# Editing a minibinder against an archaeal Nmd3 domain protein

The target is an Nmd3 N-terminal domain-containing protein from Archaea.

Target sequence: MVRSLVGKHNKYFEGILQLRNPNQKVVDFVNNDLKNGNIAVSKAEEVKNGVDYYLSDNDYTLALSKRLQQKFGGEVKISSTLHTKIRGKDAYRVTALFRLPSFSKGDLVDYGGDEFIVKAMGKDIVLIGHGKNTKKHHLRYREMSQIKKIDRENVED

Starting binder: KISFLTALKSFFKRMRKRLKKLYKKFKRRMAKGKGGKEKGERGKFYFSIAFLQFDQFFDQLLSAFAQ

A model of the two together, with the target as the first chain:
């Protein structure tokens, strides 16, 4: 049995998936996705307010970051660098960051001093005005720090 | 063929099953929250990450026996 045949013909790539502000559901989703995809994880480590996954496949890393955004909503930042040469060929490292927002679809939020409901969280954030507010906003996830969840307790007259 | 390697493979499969059960029990307990003191040494995702790496180690080990 030839034990070293596995990797001889690999187009070896290195991807890094960075989760920021995740909750347990996000981590469970990623771990399950990785198992179902049989993706090798060379390293996984907890960092301040997040988890970094070092993955053997760049395309998968990109796809998983998109699945995270579609499933949960959130910011995705992609970067790639020429990492090094492997067997005389250029090897790229892809870094995909997924940041989970502190609000969810349906939440009452403050944006710019006005109140909105988060109508959708897909490719962007859709805010619709609440009460007499008739405004609509389409915001990029890069702008999500400007959106603050409103926690109301028994707000009565 | 060699009964020792077969017995060893079966032992690792049983260990993997027992650890998966323990992890599932731990996850159910975690659903009650960690309202107590957290220490900086262990992050809130420590066991999720540890189990991921452990499970991948067993995948690699068992694949070696299948060859």
């Amino acid at each position: 049995m030839v034990r070293s045949l596995v990797g001889k013909h690999n187009k070896y790539f290195e991807g890094i998936l960075q989760l920021r502000n995740p909750n347990q559901k996000v981590v469970d989703f990623v771990n399950n996705d990785l198992k179902n995809g049989n993706i090798a994880v060379s390293k996984a480590e907890e960092v301040k307010n997040g988890v970094d996954y070092y993955l053997s496949d760049n395309d998968y890393t990109l796809a998983l970051s998109k699945r995270l955004q579609q499933k949960f909503g959130g910011e995705v930042k992609i970067s790639s660098t020429l990492h090094t040469k492997i067997r005389g060929k250029d090897a790229y490292r892809v870094t995909a960051l997924f940041r989970l927002p502190s609000f969810s679809k349906g939440d009452l939020v403050d944006y710019g001093g006005d109140e909105f409901i988060v109508k959708a969280m897909g490719k962007d954030i859709v805010l619709i005005g609440h009460g007499k507010n008739t405004k609509k906003h389409h915001l990029r996830y890069r702008e999500m720090s400007q959106i603050k969840k409103i926690d109301r307790e028994n707000v009565e007259d | 063929k060699i009964s020792f390697l077969t017995a060893l493979k079966s032992f690792f499969k049983r260990m993997r099953k027992r650890l998966k059960k323990l992890y599932k029990k731990f996850k159910r307990r975690m659903a009650k929250g960690k309202g107590g003191k957290e220490k900086g040494e262990r992050g809130k995702f420590y066991f999720s990450i540890a189990f991921l790496q452990f499970d991948q180690f067993f995948d690699q080990l068992l694949s070696a026996f299948a060859q």

All structures and binding effects described here were computed rather than measured.

## Round 1: D55R

D55R gave what was predicted to be a poorer binder than the starting sequence, which remained the working design. Binder Asp55, on the second helix, had formed a salt bridge with target Lys35. The variant could not be placed reliably on the target, plausibly because arginine turned that attraction into repulsion.

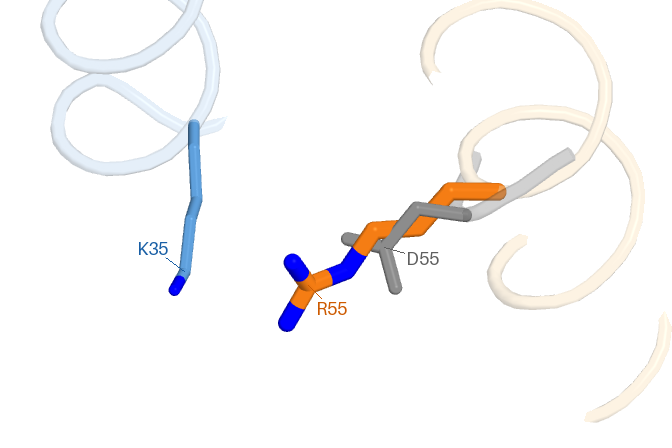
D55R beside target Lys35, with the old side chain gray, the new one orange and target residues blue. Only one of the repeated predictions is pictured each time, with dashes for its possible hydrogen bonds; a bond that most other predictions lack is treated as absent in the text.

## Round 2: Y46F

Y46F left predicted binding about equally good and was not kept. Binder Tyr46 had a backbone hydrogen bond with target Glu46, whereas phenylalanine only grazed that residue. Neither this bond nor the tyrosine hydroxyl seemed important.

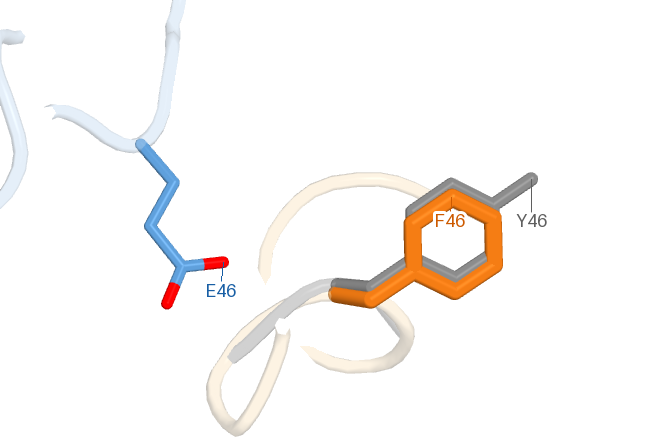
Y46F beside target Glu46.

## Round 3: D59M

The computed effect of D59M on binding was favorable, and it entered the working design. Binder Asp59 had paired with target Lys35, while methionine found no lasting partner. Elsewhere, binder Ile49 and Gln56 gained packing against target Glu45 and Ala40, respectively, and binder Gln53 hydrogen-bonded to the backbone of target Ala44.

The binder also lost the salt bridges of Lys27 and Asp55 and the hydrogen bond of Tyr46. The benefit may therefore have come indirectly, from a closer fit along the target's strand.

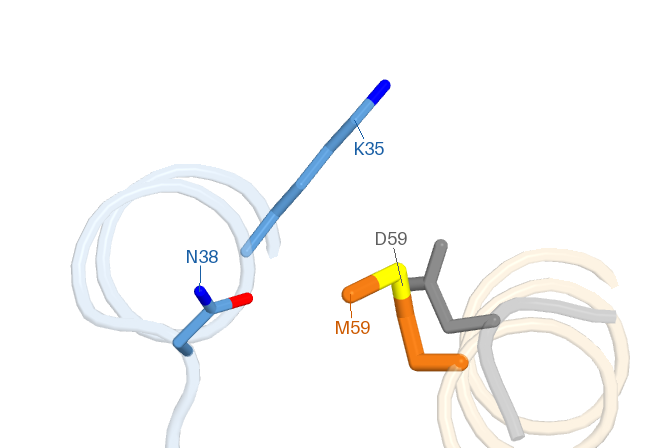
D59M with target Lys35 and Asn38.

## Round 4: Y46R and L52F

In modelled binding, Y46R with L52F made the binder inferior to the working design, so both were dropped. Binder Tyr46 had brushed target Glu46, and binder Leu52 had rested against target Asn31 and Tyr53. No dependable pose emerged to explain the decline or assign it to either edit.

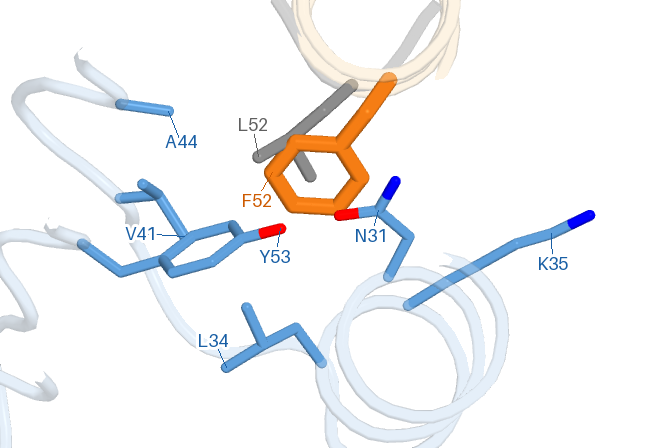
L52F among target Asn31, Leu34, Lys35, Val41, Ala44 and Tyr53.

## Round 5: G33A, F45V, I49L and L52F

G33A, F45V, I49L and L52F together were predicted to give a better binder, which became the working design. Binder Phe52 kept leucine's contacts with target Asn31 and Tyr53 and also reached Leu34, Lys35, Val41 and Ala44. Its broad ring apparently filled more of the space between the target's helix and strands.

Binder Val45 retained only target Asn23 and Val27 from phenylalanine's wider footprint. Binder Leu49 kept isoleucine's partners, and loop position 33 still had none. Binder Tyr23 and Glu41 gained hydrogen bonds to target Gln24. Less bulk at 45 may have let the ring at 52 settle in as it had not in round 4, but no edit was tested alone.

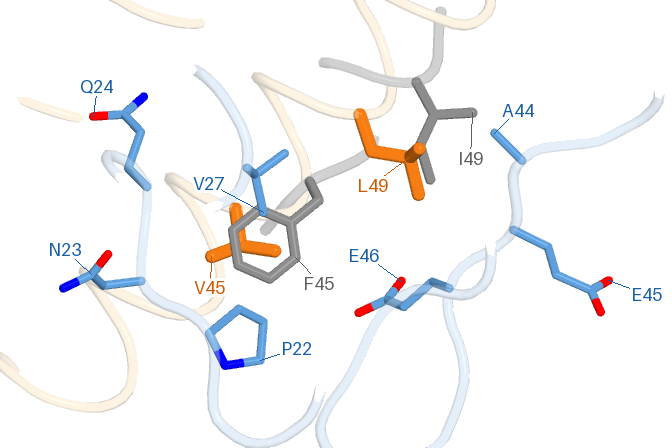
F45V and I49L with target Pro22, Asn23, Gln24, Val27, Ala44, Glu45 and Glu46.

## Round 6: I2K and K21R

I2K and K21R left the binder about as strong in the predictions, and neither was retained. Both positions lay on its first helix and had no stable target contact before or after.

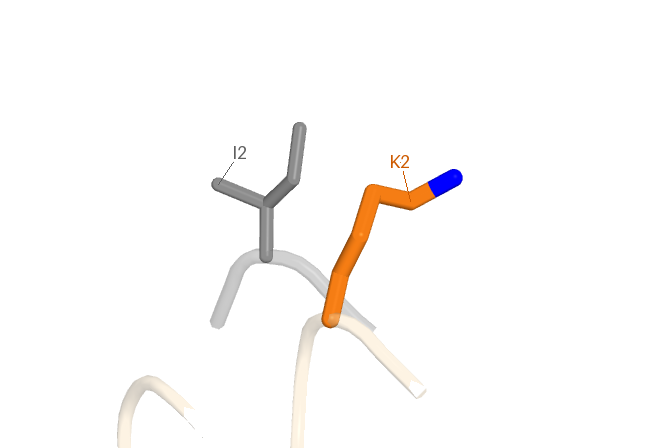
I2K, with no target residue near enough to draw.

## Round 7: Y23W, Y46F, F52M and D55N

The predicted effect of Y23W, Y46F, F52M and D55N was strongly unfavorable, and the set was discarded. The binder gave up the Tyr23 hydroxyl near target Gln24, the Phe52 ring, and the charge of Asp55, which had resumed pairing with target Lys35. Any of these could have mattered, but the new pose was uncertain. Y46F alone had earlier been neutral.

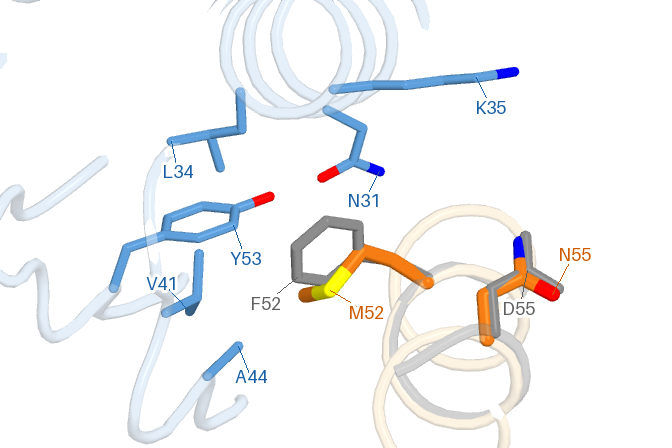
F52M and D55N with target Asn31, Leu34, Lys35, Val41, Ala44 and Tyr53.

## Round 8: F52L and Q56V

For expected binding, F52L with Q56V was far inferior to the working design, which stood. Binder Phe52 had been extensively packed, while binder Gln56 only skimmed target Val41. Loss of the ring seemed the likelier cause, though valine also suits helices poorly and no reliable structure settled the matter.

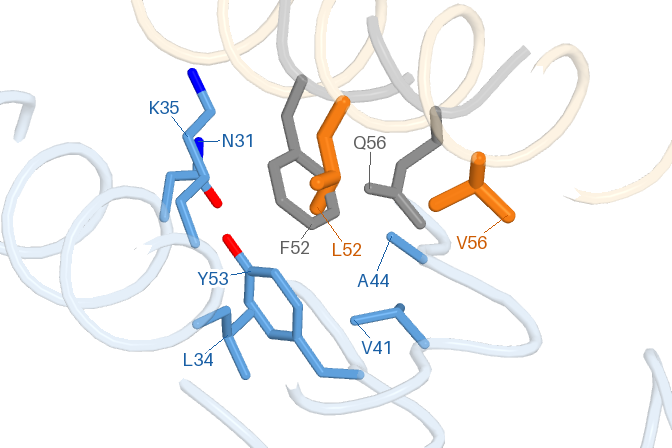
F52L and Q56V with target Asn31, Leu34, Lys35, Val41, Ala44 and Tyr53.

## Round 9: K34A and L49M

K34A with L49M yielded a much poorer predicted binder and was set aside. Lys34, in the binder's loop, had no regular partner, but binder Leu49 had nestled against target Ala44, Glu45, Glu46 and Val51. The longer, more flexible methionine may have fitted that strand surface badly, although its placement was unresolved.

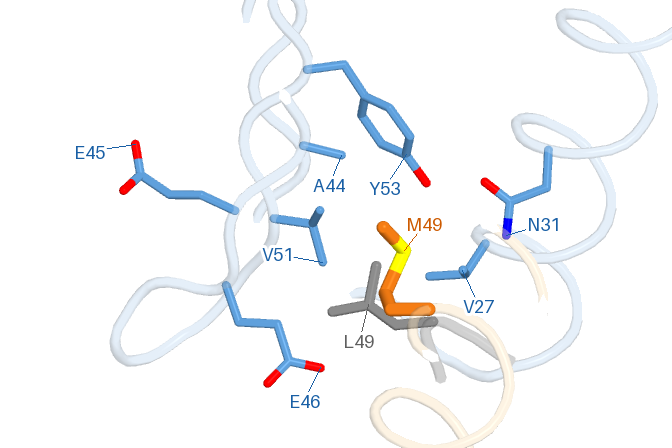
L49M with target Val27, Asn31, Ala44, Glu45, Glu46, Val51 and Tyr53.

## Round 10: Q60R

Q60R left modelled binding essentially unchanged and was not adopted. Binder Gln60 had made no persistent contact, whereas arginine hydrogen-bonded to the backbone of target Val41 and Ser42. The cost of ordering a long side chain and displacing water may have offset those bonds.

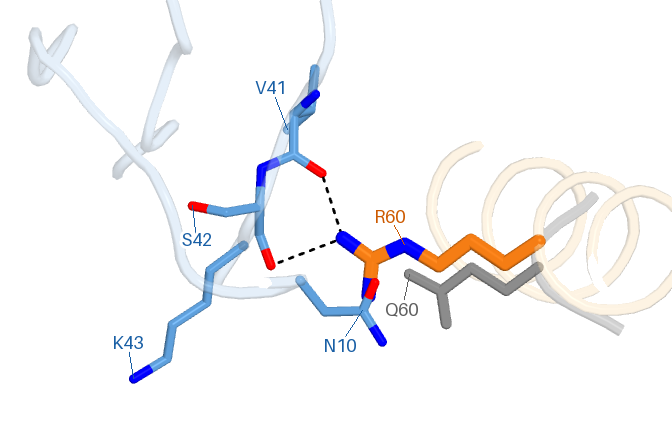
Q60R with target Asn10, Val41, Ser42 and Lys43.

## Round 11: L49R, F52L, Q53T and D55W

The computed effect of L49R, F52L, Q53T and D55W was highly unfavorable, and none was kept. The binder had used Leu49 and Phe52 for packing, Gln53 to bond with the backbone of target Ala44, and Asp55 to pair with target Lys35. With all of these changed and no trustworthy pose, the cause could not be narrowed down.

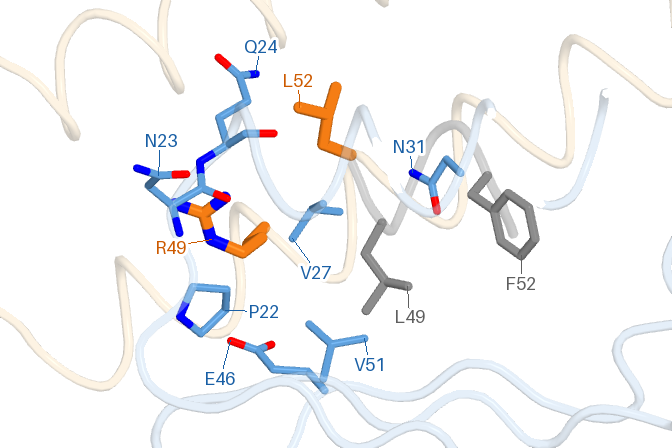
F52L and L49R laid onto the earlier design's pose, with target Pro22, Asn23, Gln24, Val27, Asn31, Glu46 and Val51.

## Round 12: E41M and L49I

In predicted affinity, E41M and L49I put the binder far below the working design, so they were dropped. Binder Glu41 had touched target Asn23 and hydrogen-bonded to the backbone of target Gln24, a bond methionine is ill equipped to replace. Isoleucine branches closer to the backbone than leucine, but earlier designs had accommodated it at 49. The variant had no convincing pose to separate these effects.

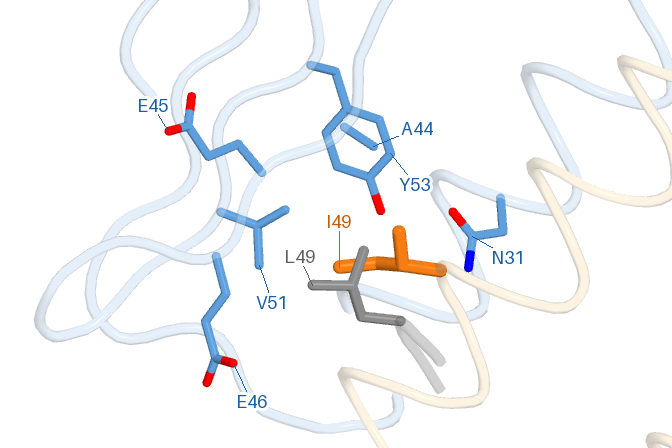
L49I with target Asn31, Ala44, Glu45, Glu46, Val51 and Tyr53.

## Round 13: K44L and L49R

K44L and L49R left the binder much weaker by computation and were rejected. Binder Lys44 had lain against target Gln24, sharing a backbone hydrogen bond, while binder Leu49 had covered a patch including target Ala44 and Val51. A charge on that nonpolar patch could explain both this round and round 11, but the docking was uncertain and L49R was never isolated.

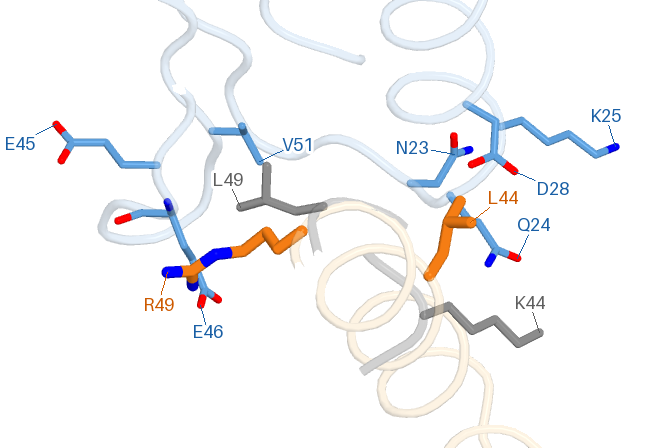
L49R and K44L laid onto the earlier design's pose, with target Asn23, Gln24, Lys25, Asp28, Glu45, Glu46 and Val51.

## Round 14: Y46L, S48D, F52W and Q53H

The modelled effect of Y46L, S48D, F52W and Q53H was sharply unfavorable, leaving the working design unchanged. Binder Ser48 had fitted against target Val27 and hydrogen-bonded with target Gln24, Asp28 and Asn31. Aspartate there might repel Asp28, and tryptophan might overfill the site of binder Phe52. No credible pose was available to check either idea.

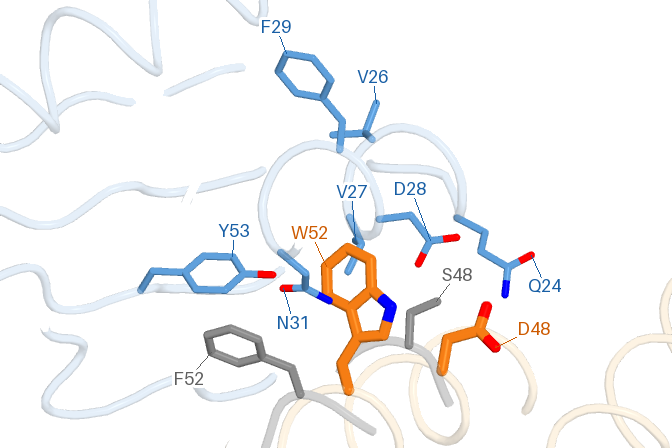
F52W and S48D laid onto the earlier design's pose, with target residues including Gln24, Val27, Asp28, Asn31 and Tyr53.

## Round 15: K34G

For predicted binding, K34G was on par with the working design and was not carried forward. Neither lysine nor glycine at this binder loop position engaged the target consistently. That tolerance pointed toward L49M as the trouble in round 9.

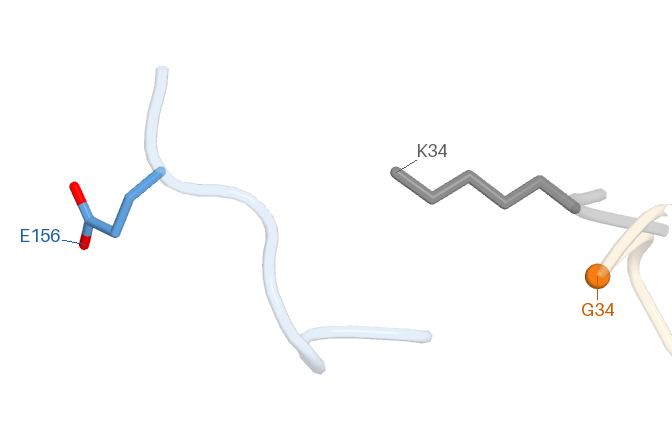
K34G with target Glu156.

## Round 16: Y46R and Q56L

Y46R with Q56L was predicted to give a better binder and became the working design. Where binder Tyr46 had scarcely met target Glu46, arginine lay against it and formed a salt bridge. Binder Leu56 replaced glutamine's glancing contact with packing against target Val41 and Lys43, whose side chains both offer hydrocarbon surface.

Binder Gln53 also gained packing with target Ala44, and binder Gln60 bonded to the backbone of target Ser42, while binder Leu49 lost touch with target Glu45. Either edit could have helped. Y46R had been part of a losing pair in round 4, so any benefit from it may depend on its neighbors.

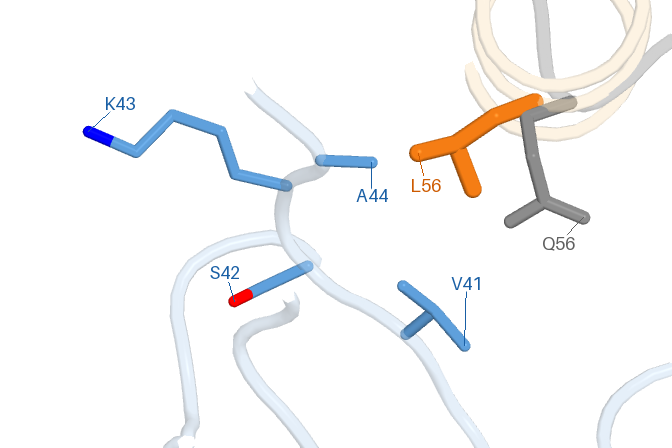
Q56L with target Val41, Ser42, Lys43 and Ala44.

## Round 17: L5K and Q53H

L5K and Q53H left a far weaker binder in the predictions and were discarded. Binder His53 preserved glutamine's packing and hydrogen bond with target Ala44, and binder position 5 stayed off the interface. However, binder Tyr23, Phe52 and Leu56 lost contact with target Gln24, Lys35 and Lys43, respectively.

A new salt bridge from binder Arg42 to target Glu46 and renewed packing of binder Leu49 against target Glu45 apparently did not compensate. Contacts at the edited positions did not explain so large a drop.

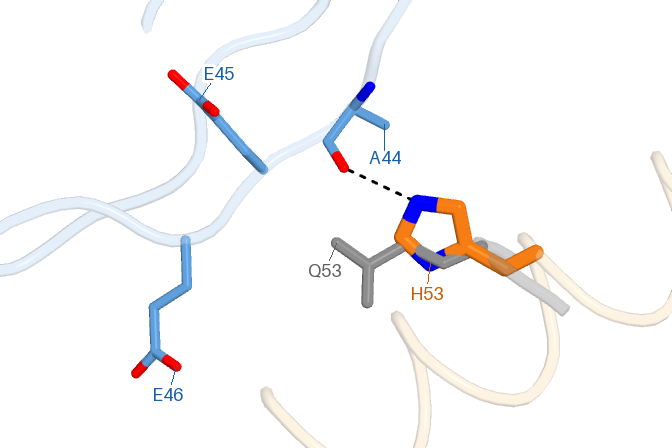
Q53H with target Ala44, Glu45 and Glu46.

## Round 18: Q53H and A64I

The computed effect of Q53H with A64I was unfavorable, and neither was kept. Binder His53 again held on to target Ala44, and binder position 64 had no stable partner either way. The pose shifted, separating binder Leu49, Leu56 and Gln60 from target Ala44, Lys43 and Ser42, respectively. Histidine's rigid ring may have disturbed the seating of the helix, though it was never tried alone.

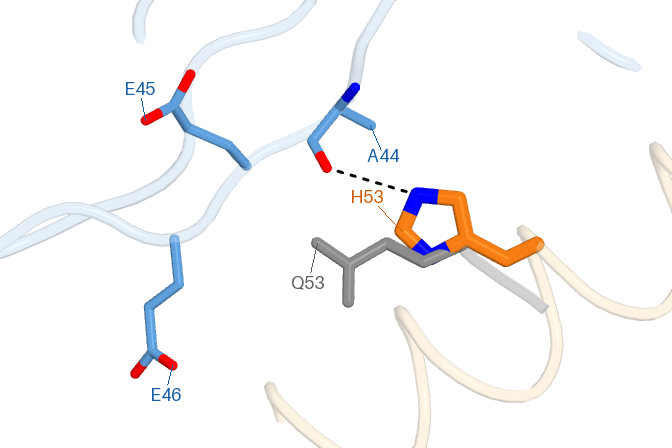
Q53H beside target Ala44, Glu45 and Glu46.

## The final design

The best design came from round 16 and carried G33A, F45V, Y46R, I49L, L52F, Q56L and D59M. It was predicted to bind far better than the start, with a confidently modelled interface.

Final binder: KISFLTALKSFFKRMRKRLKKLYKKFKRRMAKAKGGKEKGERGKVRFSLAFFQFDLFFMQLLSAFAQ

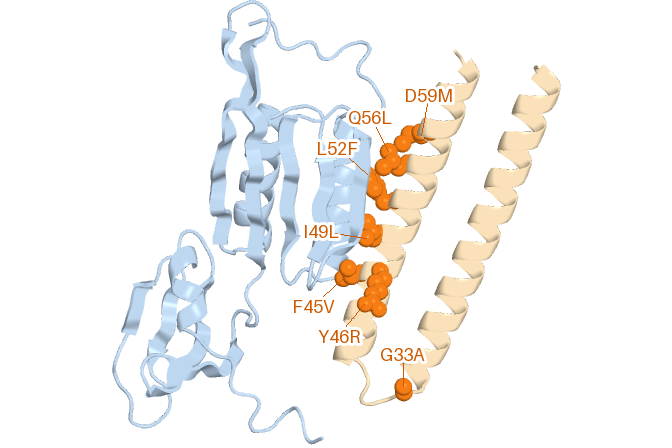
The final complex, with the target pale blue, the binder pale orange and side chains that differ from the start as orange spheres.

## What this target wants from a binder

The predictions favored a nonpolar ridge on the binder's second helix: Phe52 between the target's helix and strands, Leu49 on target Ala44 and Val51, Leu56 on target Val41 and Lys43, and a compact Val45 near target Val27. Most of these preferences were inferred from grouped edits.

Around that ridge, the favored design matched the target's polar groups. Binder Arg46 faced target Glu46, binder Asp55 faced target Lys35, and binder Gln53 bonded to the strand's backbone. The binder's Tyr23, Glu41, Lys44 and small Ser48 held the region around target Gln24. At binder position 59, methionine was preferred to aspartate despite the lost salt bridge.

The predictions argued against a positive charge at binder position 55 and, less directly, against replacing Leu49 or Phe52, an acid at 48, or histidine at 53. Edits at the noncontacting binder positions 2, 21 and 34 offered no predicted gain.